Reading substitutions in a nanobody against RuvA

A lysine stands out from a helix, beside a patch of leucines, at the site this nanobody faces on RuvA, the Holliday junction branch migration subunit from Magnetococcales. Every structure and binding effect here is a computer prediction, not a measurement.

Target: MIAQLKGSLAAKHPDHVVMDVHGVGYRVFISLATYNELPTVGEACLLYTVTHVREDAFLLYGFHSESQRKVFNLLTSVNGIGTKLALAALSSHTPEALLTALSREDLTLLCTIPGVGKKTAQRMAMELKDKLGALPMAAPTTAIGAATMAANPAGLREEVASALLNLGYKPPQVDAALAKLFSAGEITDISVALKGALKLLAPA

Starting nanobody: QVQLVESGGALVQPGGSLRLSCAASGFTISNRFMRWYRQAPGKEREWVAGMLSQFNHISYEDSVKGRFTISRDDARNTVYLQMNSLKPEDTAVYYCNVAYGGDYWGQGTQVTVSS

This is the structural model for those sequences.
Amino acid sequence: MIAQLKGSLAAKHPDHVVMDVHGVGYRVFISLATYNELPTVGEACLLYTVTHVREDAFLLYGFHSESQRKVFNLLTSVNGIGTKLALAALSSHTPEALLTALSREDLTLLCTIPGVGKKTAQRMAMELKDKLGALPMAAPTTAIGAATMAANPAGLREEVASALLNLGYKPPQVDAALAKLFSAGEITDISVALKGALKLLAPA
Amino acid sequence: QVQLVESGGALVQPGGSLRLSCAASGFTISNRFMRWYRQAPGKEREWVAGMLSQFNHISYEDSVKGRFTISRDDARNTVYLQMNSLKPEDTAVYYCNVAYGGDYWGQGTQVTVSS
Repeated sequence: MIAQLKGSLAAKHPDHVVMDVHGVGYRVFISLATYNELPTVGEACLLYTVTHVREDAFLLYGFHSESQRKVFNLLTSVNGIGTKLALAALSSHTPEALLTALSREDLTLLCTIPGVGKKTAQRMAMELKDKLGALPMAAPTTAIGAATMAANPAGLREEVASALLNLGYKPPQVDAALAKLFSAGEITDISVALKGALKLLAPA
Repeated sequence: QVQLVESGGALVQPGGSLRLSCAASGFTISNRFMRWYRQAPGKEREWVAGMLSQFNHISYEDSVKGRFTISRDDARNTVYLQMNSLKPEDTAVYYCNVAYGGDYWGQGTQVTVSS
């Protein structure tokens, strides 16, 4: 998966850019919020990306910030919310405003998004609440937080949870093991935490 | 099983402070959508504050913004609501909520602000 692109802008349009990365031009779909944050054509920039691969397409969606990308991933995780609607949401409101609206279930704010009616807003609030209650998103927190997460117990716990889920353990098993593991004391080393968690999950 | 237990509710004078606790068991709070609600007598339950830990996002109802602070202690698997500059209108039963395959609620803790 392409996680980010660093290069220069070869073309800049409200709905997409072309990023020149060492002679390769990537078409990257963007929101208006990202469009307004990007420099002029010819200048260097960095985009955080989401890759969608289909049998007949390789699509890139780009964001000026990680918070924009995280909210895009959250929105598109809901059945019936496509990439166009997710970009419209991020064009209409900040990530912070959208997250607050989801937290308080503010259907009025959600309805201000182009293409979102009352039924869609109700579904967004309900299904996104379920997604927010699910397991941690397999977001690339590891790329930015890997060095800092080793010193941060909350981030370490989330990394270990993600690793255990990727190994095929079920969410209730993972939550129970980590609750027990971290209740016994502070653990700052990911190798120690993983070994401890695996011991608690064996010999099932 | 998912369980939430609120504590720390009390009778306080206007301008006083309280810290509410919500002890969670059966899941880890560090990556969950945790909220505080309150319900005054004869009124509907209303949202007070929310913590979307996956996004490092905290938000508050306008009437409590600047006075209330939501926080968490991952080691104790506990969410807190620090309530400062309390007003009579803050009198309610306070509930902790988690979205974890549905809504789970604690039993609530009574906060009464009266002179």

Numbering runs sequentially along each chain rather than by an antibody scheme. Target residues are marked as such, and all others are the nanobody's. Each design is built on and compared with the working design, the best so far, which is initially the starting nanobody.

Q: Would the T28S, S59N, G102A design be predicted to outcompete the working design?

A: No, it would plausibly lose badly. T28 in CDR1 rests against target R157 and S59 in CDR2 against target T100, while G102 in CDR3 only grazes target D130. The variant has no reliable modelled placement, so the loss cannot be traced to one substitution.

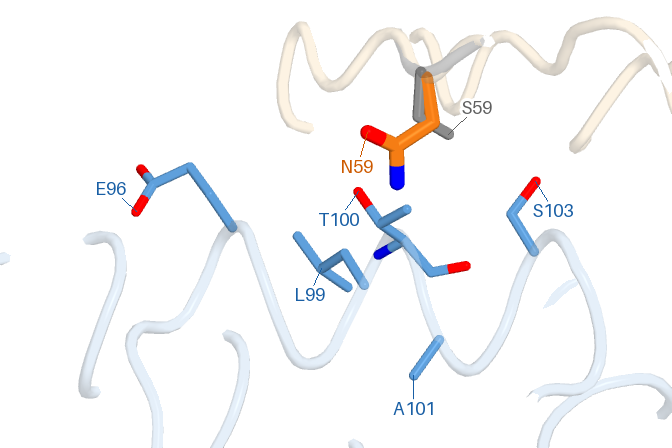
S59N laid onto the earlier pose near target L99, T100 and S103, with the old side chain gray, the new one orange and target residues blue. Here and below, any dashes link polar atoms that lie close in one sampled model; a bond that most other predictions lack is treated as absent in the text.

Q: True or false: T28E, Y100R and D103F together strengthen predicted binding.

A: False; it gets much weaker. Beforehand, T28 touches target R157, and in CDR3, Y100 hydrogen-bonds to target D175 and D103 forms a salt bridge with target K129. Phenylalanine cannot pair with that lysine's charge, which may matter, but the new pose is too uncertain to tell.

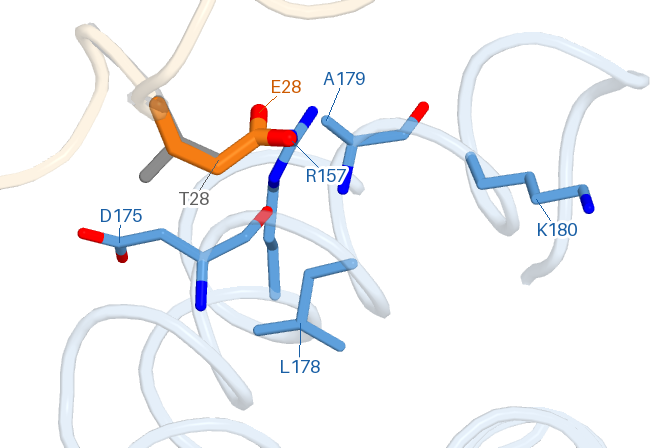
T28E laid onto the earlier pose near target R157 and D175.

Q: I'm tempted to drop N31W, F55S, A99G from the panel. Would I miss a better predicted binder?

A: No, drop it; predicted binding declines steeply. N31 in CDR1 only skims the target, and A99 in CDR3 lies against target K129. F55 in CDR2 nestles among target K70, V71, L74, L99 and L132. A small, polar serine would leave that largely hydrophobic patch uncovered, a likely cause, though no dependable pose emerges.

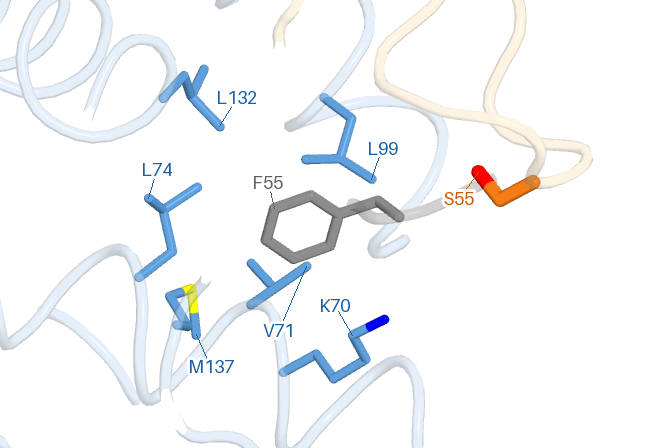
F55S laid onto the earlier pose among target K70, V71, L74, L99 and L132.

Q: Is the Q54L design a stronger predicted binder than the working design?

A: No, far weaker. The backbone of Q54 in CDR2 hydrogen-bonds to target K70, which L54 merely brushes. Nearby, H57 loses its hydrogen bond to the backbone of target T100. Leucine has the same backbone groups as glutamine, so the loop may be seated differently.

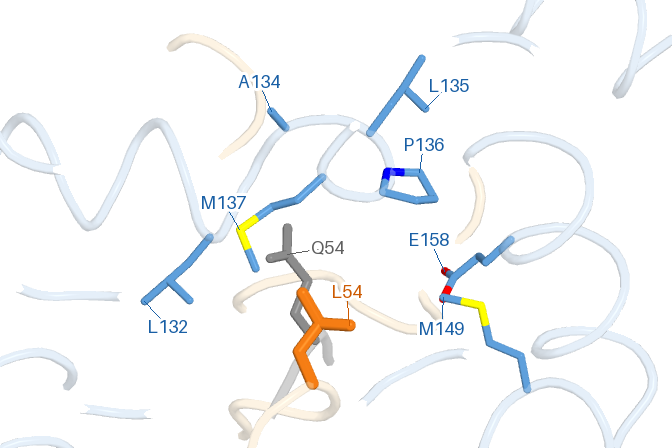
Q54L near target L132, L135 and P136.

Q: Would N31D, F33L, M34S be expected to outcompete the working design?

A: Plausibly not; they look evenly matched. In CDR1, L33 keeps the phenylalanine's contacts with target S103 and L132 but not target K129, suggesting that a smaller hydrophobic group can serve. D31 brings a negative charge near target E158, and position 34 stays off the interface. Framework W47 loses its hydrogen bond to target S103, yet there is no clear net cost.

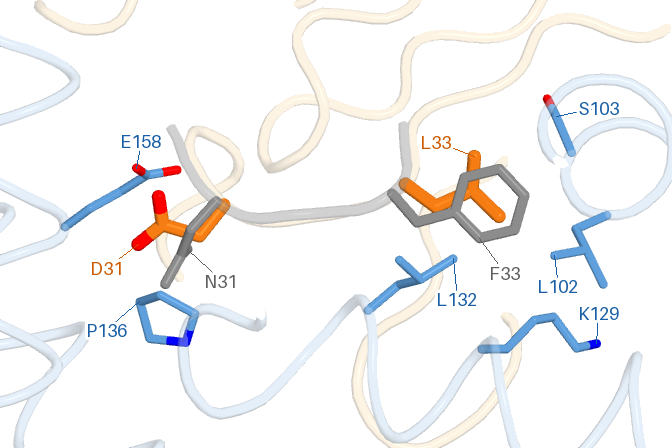
F33L and N31D near target S103, K129, L132 and E158.

Q: True or false: G26A, Q54L and A99V together strengthen predicted binding.

A: True, it improves, and this becomes the working design. V99 keeps the alanine's contact with target K129 and also reaches target G133, although F33 no longer touches that lysine. L54 now retains the backbone bond to target K70 and leans on target P136. Position 26 makes no lasting contact. Since Q54L alone fares badly, its effect appears to depend on context. Valine's extra nonpolar bulk may help, but it is not tested alone.

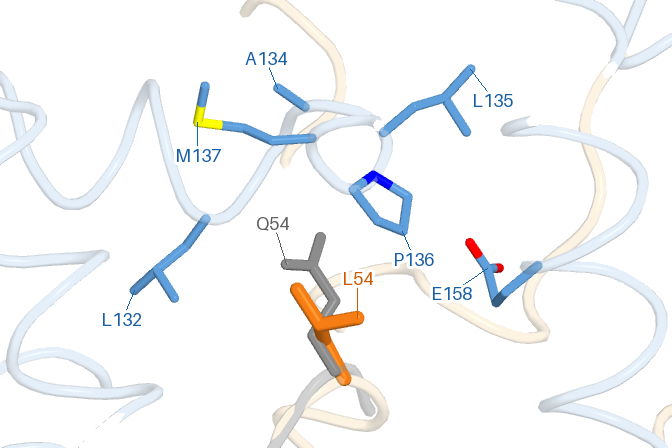
Q54L near target L132, P136 and M137.

Q: Would dropping S30I, F33S, V99E from the panel mean missing a better predicted binder?

A: No, drop it; predicted binding falls sharply. S30 in CDR1 scarcely reaches target E158, but F33 covers target S103 and L132, and V99 fits against target K129 and G133. Making both of those side chains polar may spoil the packing, even with a lysine nearby for the glutamate. No trustworthy pose is available to check this.

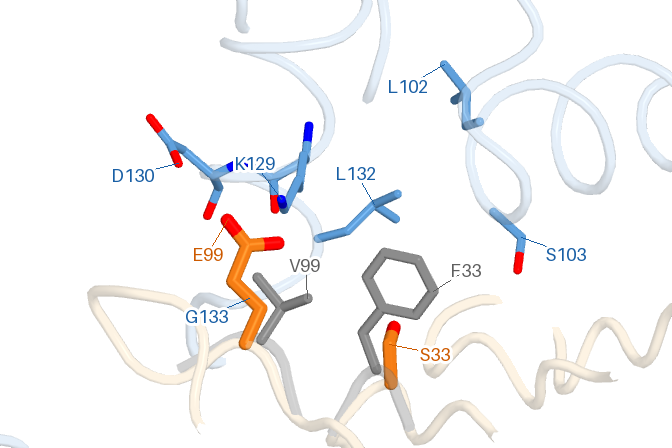
F33S and V99E laid onto the earlier pose near target S103, K129, L132 and G133.

Q: Is R32Y, F33M, V99D predicted to bind more strongly than the working design?

A: No, much more weakly, and its placement is uncertain. R32 in CDR1 lies against target L135 and forms a salt bridge with target D175, which tyrosine cannot do. Methionine keeps position 33 hydrophobic, while aspartate puts a charge where V99 packs. Both designs with an acid at 99 fare poorly, though each carries other substitutions.

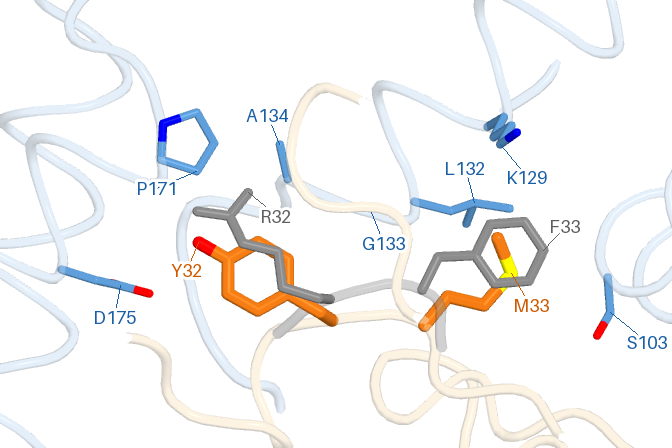
R32Y and F33M near target S103, L132 and D175.

Q: Would R32T, F33P, F55N be predicted to outcompete the working design?

A: No, it would plausibly lose by a wide margin, and no convincing pose is found. Threonine lacks the charge R32 offers target D175. Proline constrains the backbone where F33 meets target L132, and asparagine is a polar substitute for F55 among the target's leucines. Any of these could be responsible.

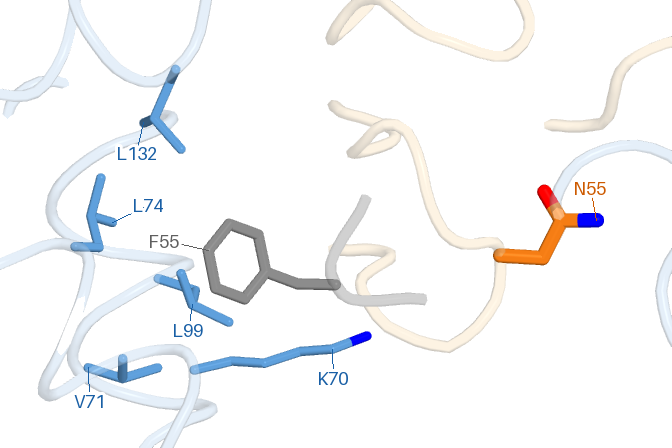
F55N laid onto the earlier pose among target V71, L74, L99 and L132.

Q: True or false: L52I strengthens predicted binding.

A: True, it improves, and L52I joins the working design. L52 in CDR2 touches target L99, S103 and L132. Isoleucine keeps the leucine contacts and lets go of the serine, while H57 gains packing against target T100. Branching closer to the backbone may suit the shape of this hydrophobic surface better.

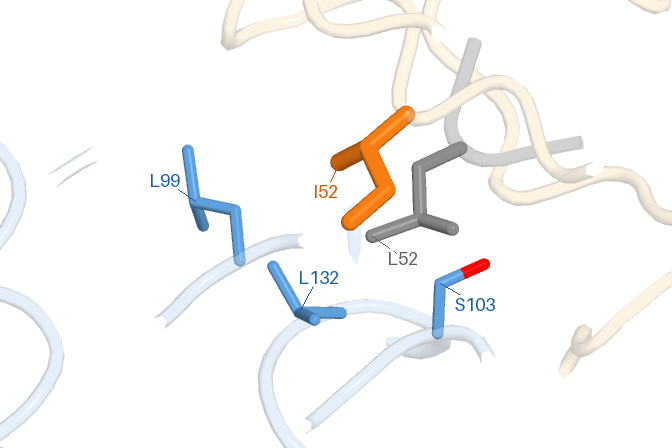
L52I beside target L99, S103 and L132.

Q: I'm tempted to drop S53A. Would I miss a better predicted binder?

A: No, it is predicted to bind about the same. Neither serine nor alanine at this CDR2 position keeps in contact with the target, so the hydroxyl seems dispensable.

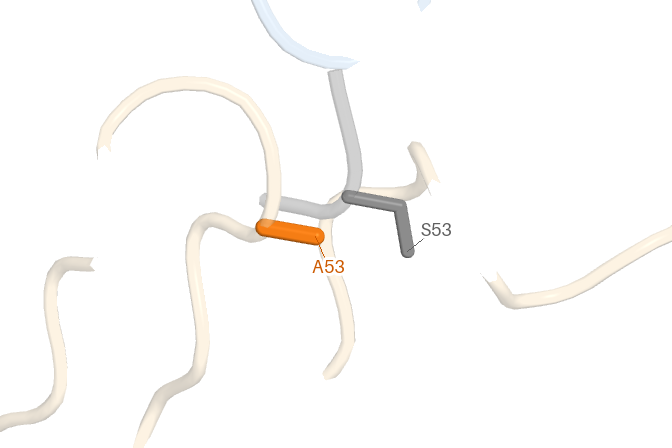
S53A, with no target residue close enough to draw.

Q: Is F27V a stronger predicted binder than the working design?

A: No, equivalent. Neither side chain at this CDR1 position engages the target steadily. The pose nevertheless moves and Y100 loses its hydrogen bond to target D175, suggesting that this bond is not essential.

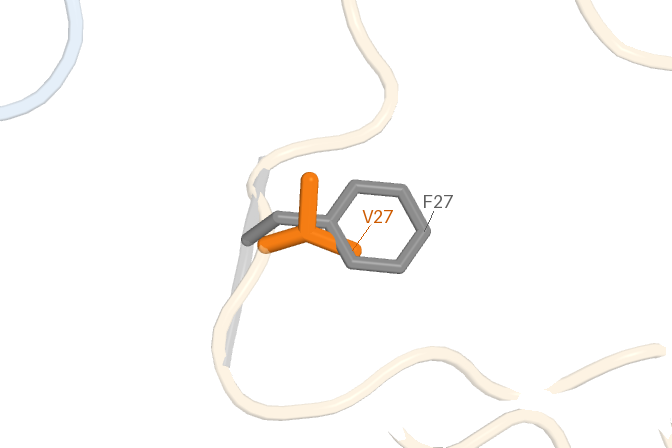
F27V, with the old binder laid onto the new pose and no target residue close enough to draw.

Q: Would N56D be expected to outcompete the working design?

A: Plausibly not; they look evenly matched. Although it sits between F55 and H57, position 56 has no lasting target contact before or after, so the new charge probably faces solvent.

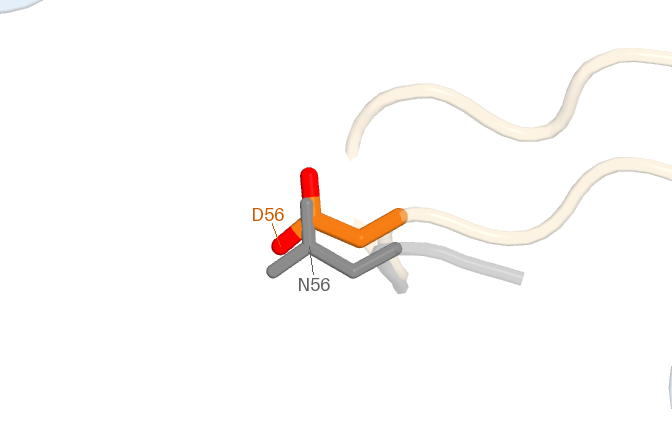
N56D, with no target residue near enough to show.

Q: True or false: N31Q, F33M and S59N together strengthen predicted binding.

A: False; it gets far weaker. Q31 keeps the contact with target E158 and adds target P136. M33 holds on to target S103 and L132 and adds target K129, and N59 gains a hydrogen bond to target T100. R32 also bonds to the backbone of target G133, and the backbone of D74 to target R157. These gains do not explain the loss, and they show that added contacts need not improve a design.

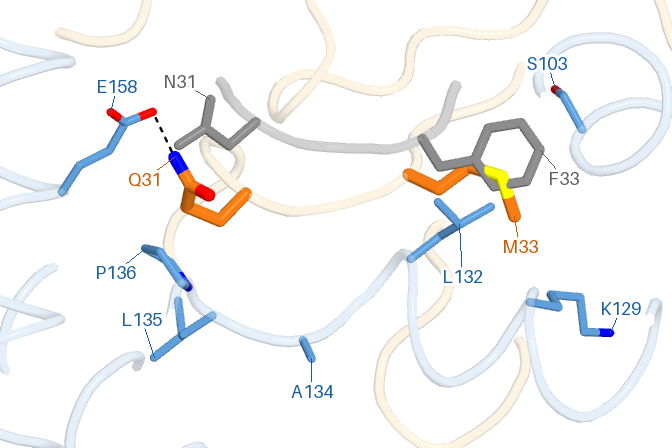
N31Q and F33M near target K129, L132, P136 and E158.

Q: Would dropping S30L mean missing a better predicted binder?

A: No, predicted binding is about the same. In the working design, S30 hydrogen-bonds to target E158. Leucine gives that up and rests against target A154 and R157, so nonpolar contact may offset the lost bond.

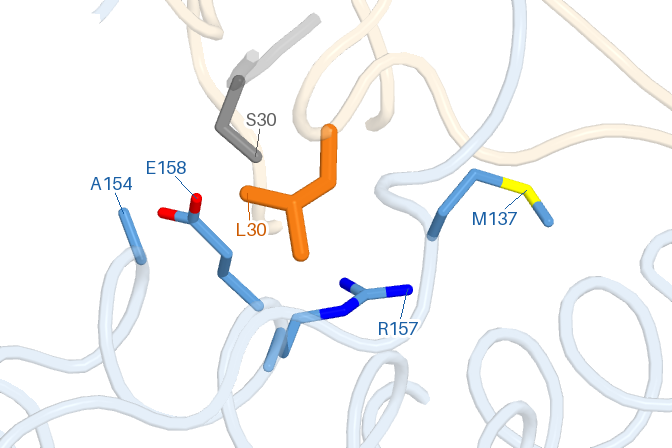
S30L near target A154, R157 and E158.

Q: Is Y100E a stronger predicted binder than the working design?

A: No, equivalent. The tyrosine's hydrogen bond to target D175 disappears, the glutamate only grazes target G133, and H57 stops packing against target T100. As with F27V, the bond to target D175 appears expendable.

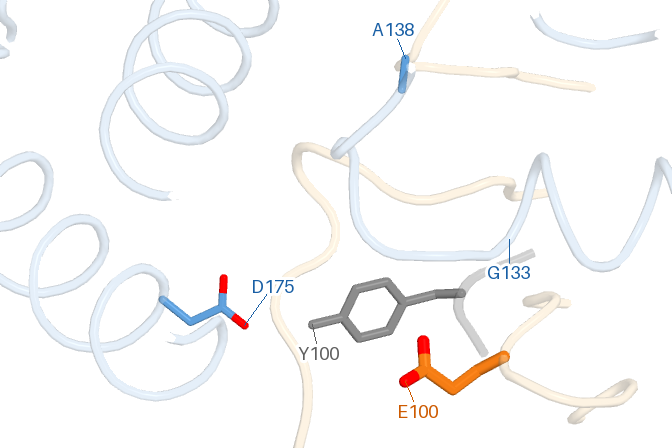
Y100E near target G133 and D175.

Q: Would F27I, R35N, L54S be predicted to outcompete the working design?

A: No, it would plausibly lose heavily. R35 in CDR1, though close to the positive target K129, forms a salt bridge with target E105 and a hydrogen bond to the backbone of target S103. The shorter, neutral N35 makes neither. The pose moves, W47 loses its bond to target S103, and H57 its packing on target T100. Position 27 stays out of contact and S54 keeps the backbone bond to target K70, so R35N is the leading suspect, though it is not isolated.

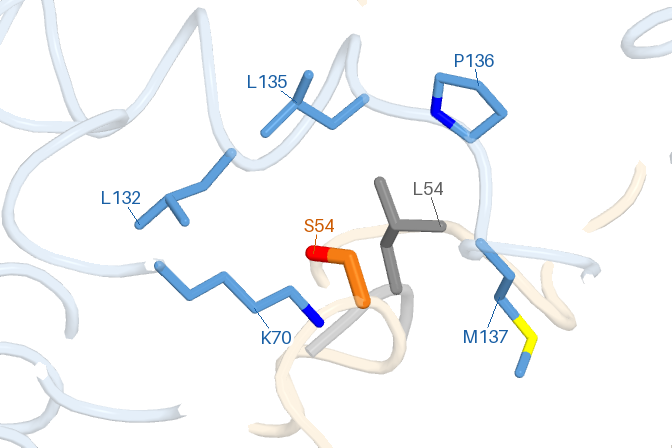
L54S near target K70, L132 and P136.

The best design overall carries G26A, L52I, Q54L and A99V, and is predicted to bind far better than the start, with a confidently modelled interface.

Final nanobody: QVQLVESGGALVQPGGSLRLSCAASAFTISNRFMRWYRQAPGKEREWVAGMISLFNHISYEDSVKGRFTISRDDARNTVYLQMNSLKPEDTAVYYCNVVYGGDYWGQGTQVTVSS

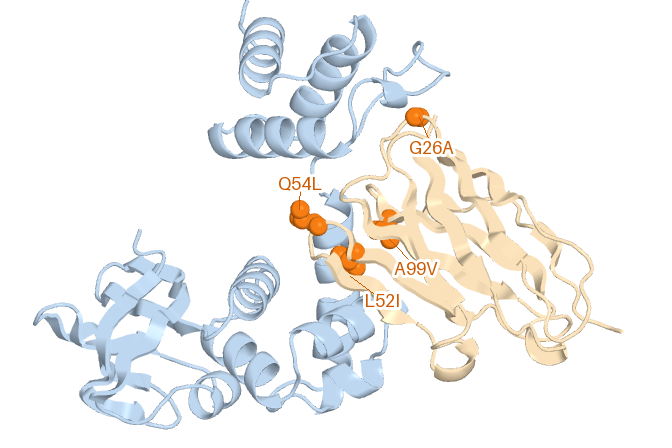
The final complex, with the target pale blue, the nanobody pale orange and side chains that differ from the start as orange spheres.

The predictions favor hydrophobic cover for target V71, L74, L99 and L132. F55 spans this patch, isoleucine is preferred to leucine at 52, and phenylalanine at 33 meets target L132, where leucine also seems tolerated. They also favor a compact nonpolar residue at 99 against target K129 and G133, though the evidence comes from combined substitutions.

Around that core, the favored design keeps R35 paired with target E105, D103 with target K129, H57 hydrogen-bonded to target T100, W47 against target S103 and R104, and the backbone at 54 bonded to target K70. Positions 27, 30, 53, 56 and 100 accept certain substitutions with little predicted change.

The predictions argue against small polar residues at 33 or 55, acids at 99, and removing the charges at 32, 35 or 103, although each warning rests on designs with several substitutions. Leucine at 54 is favored only alongside G26A and A99V.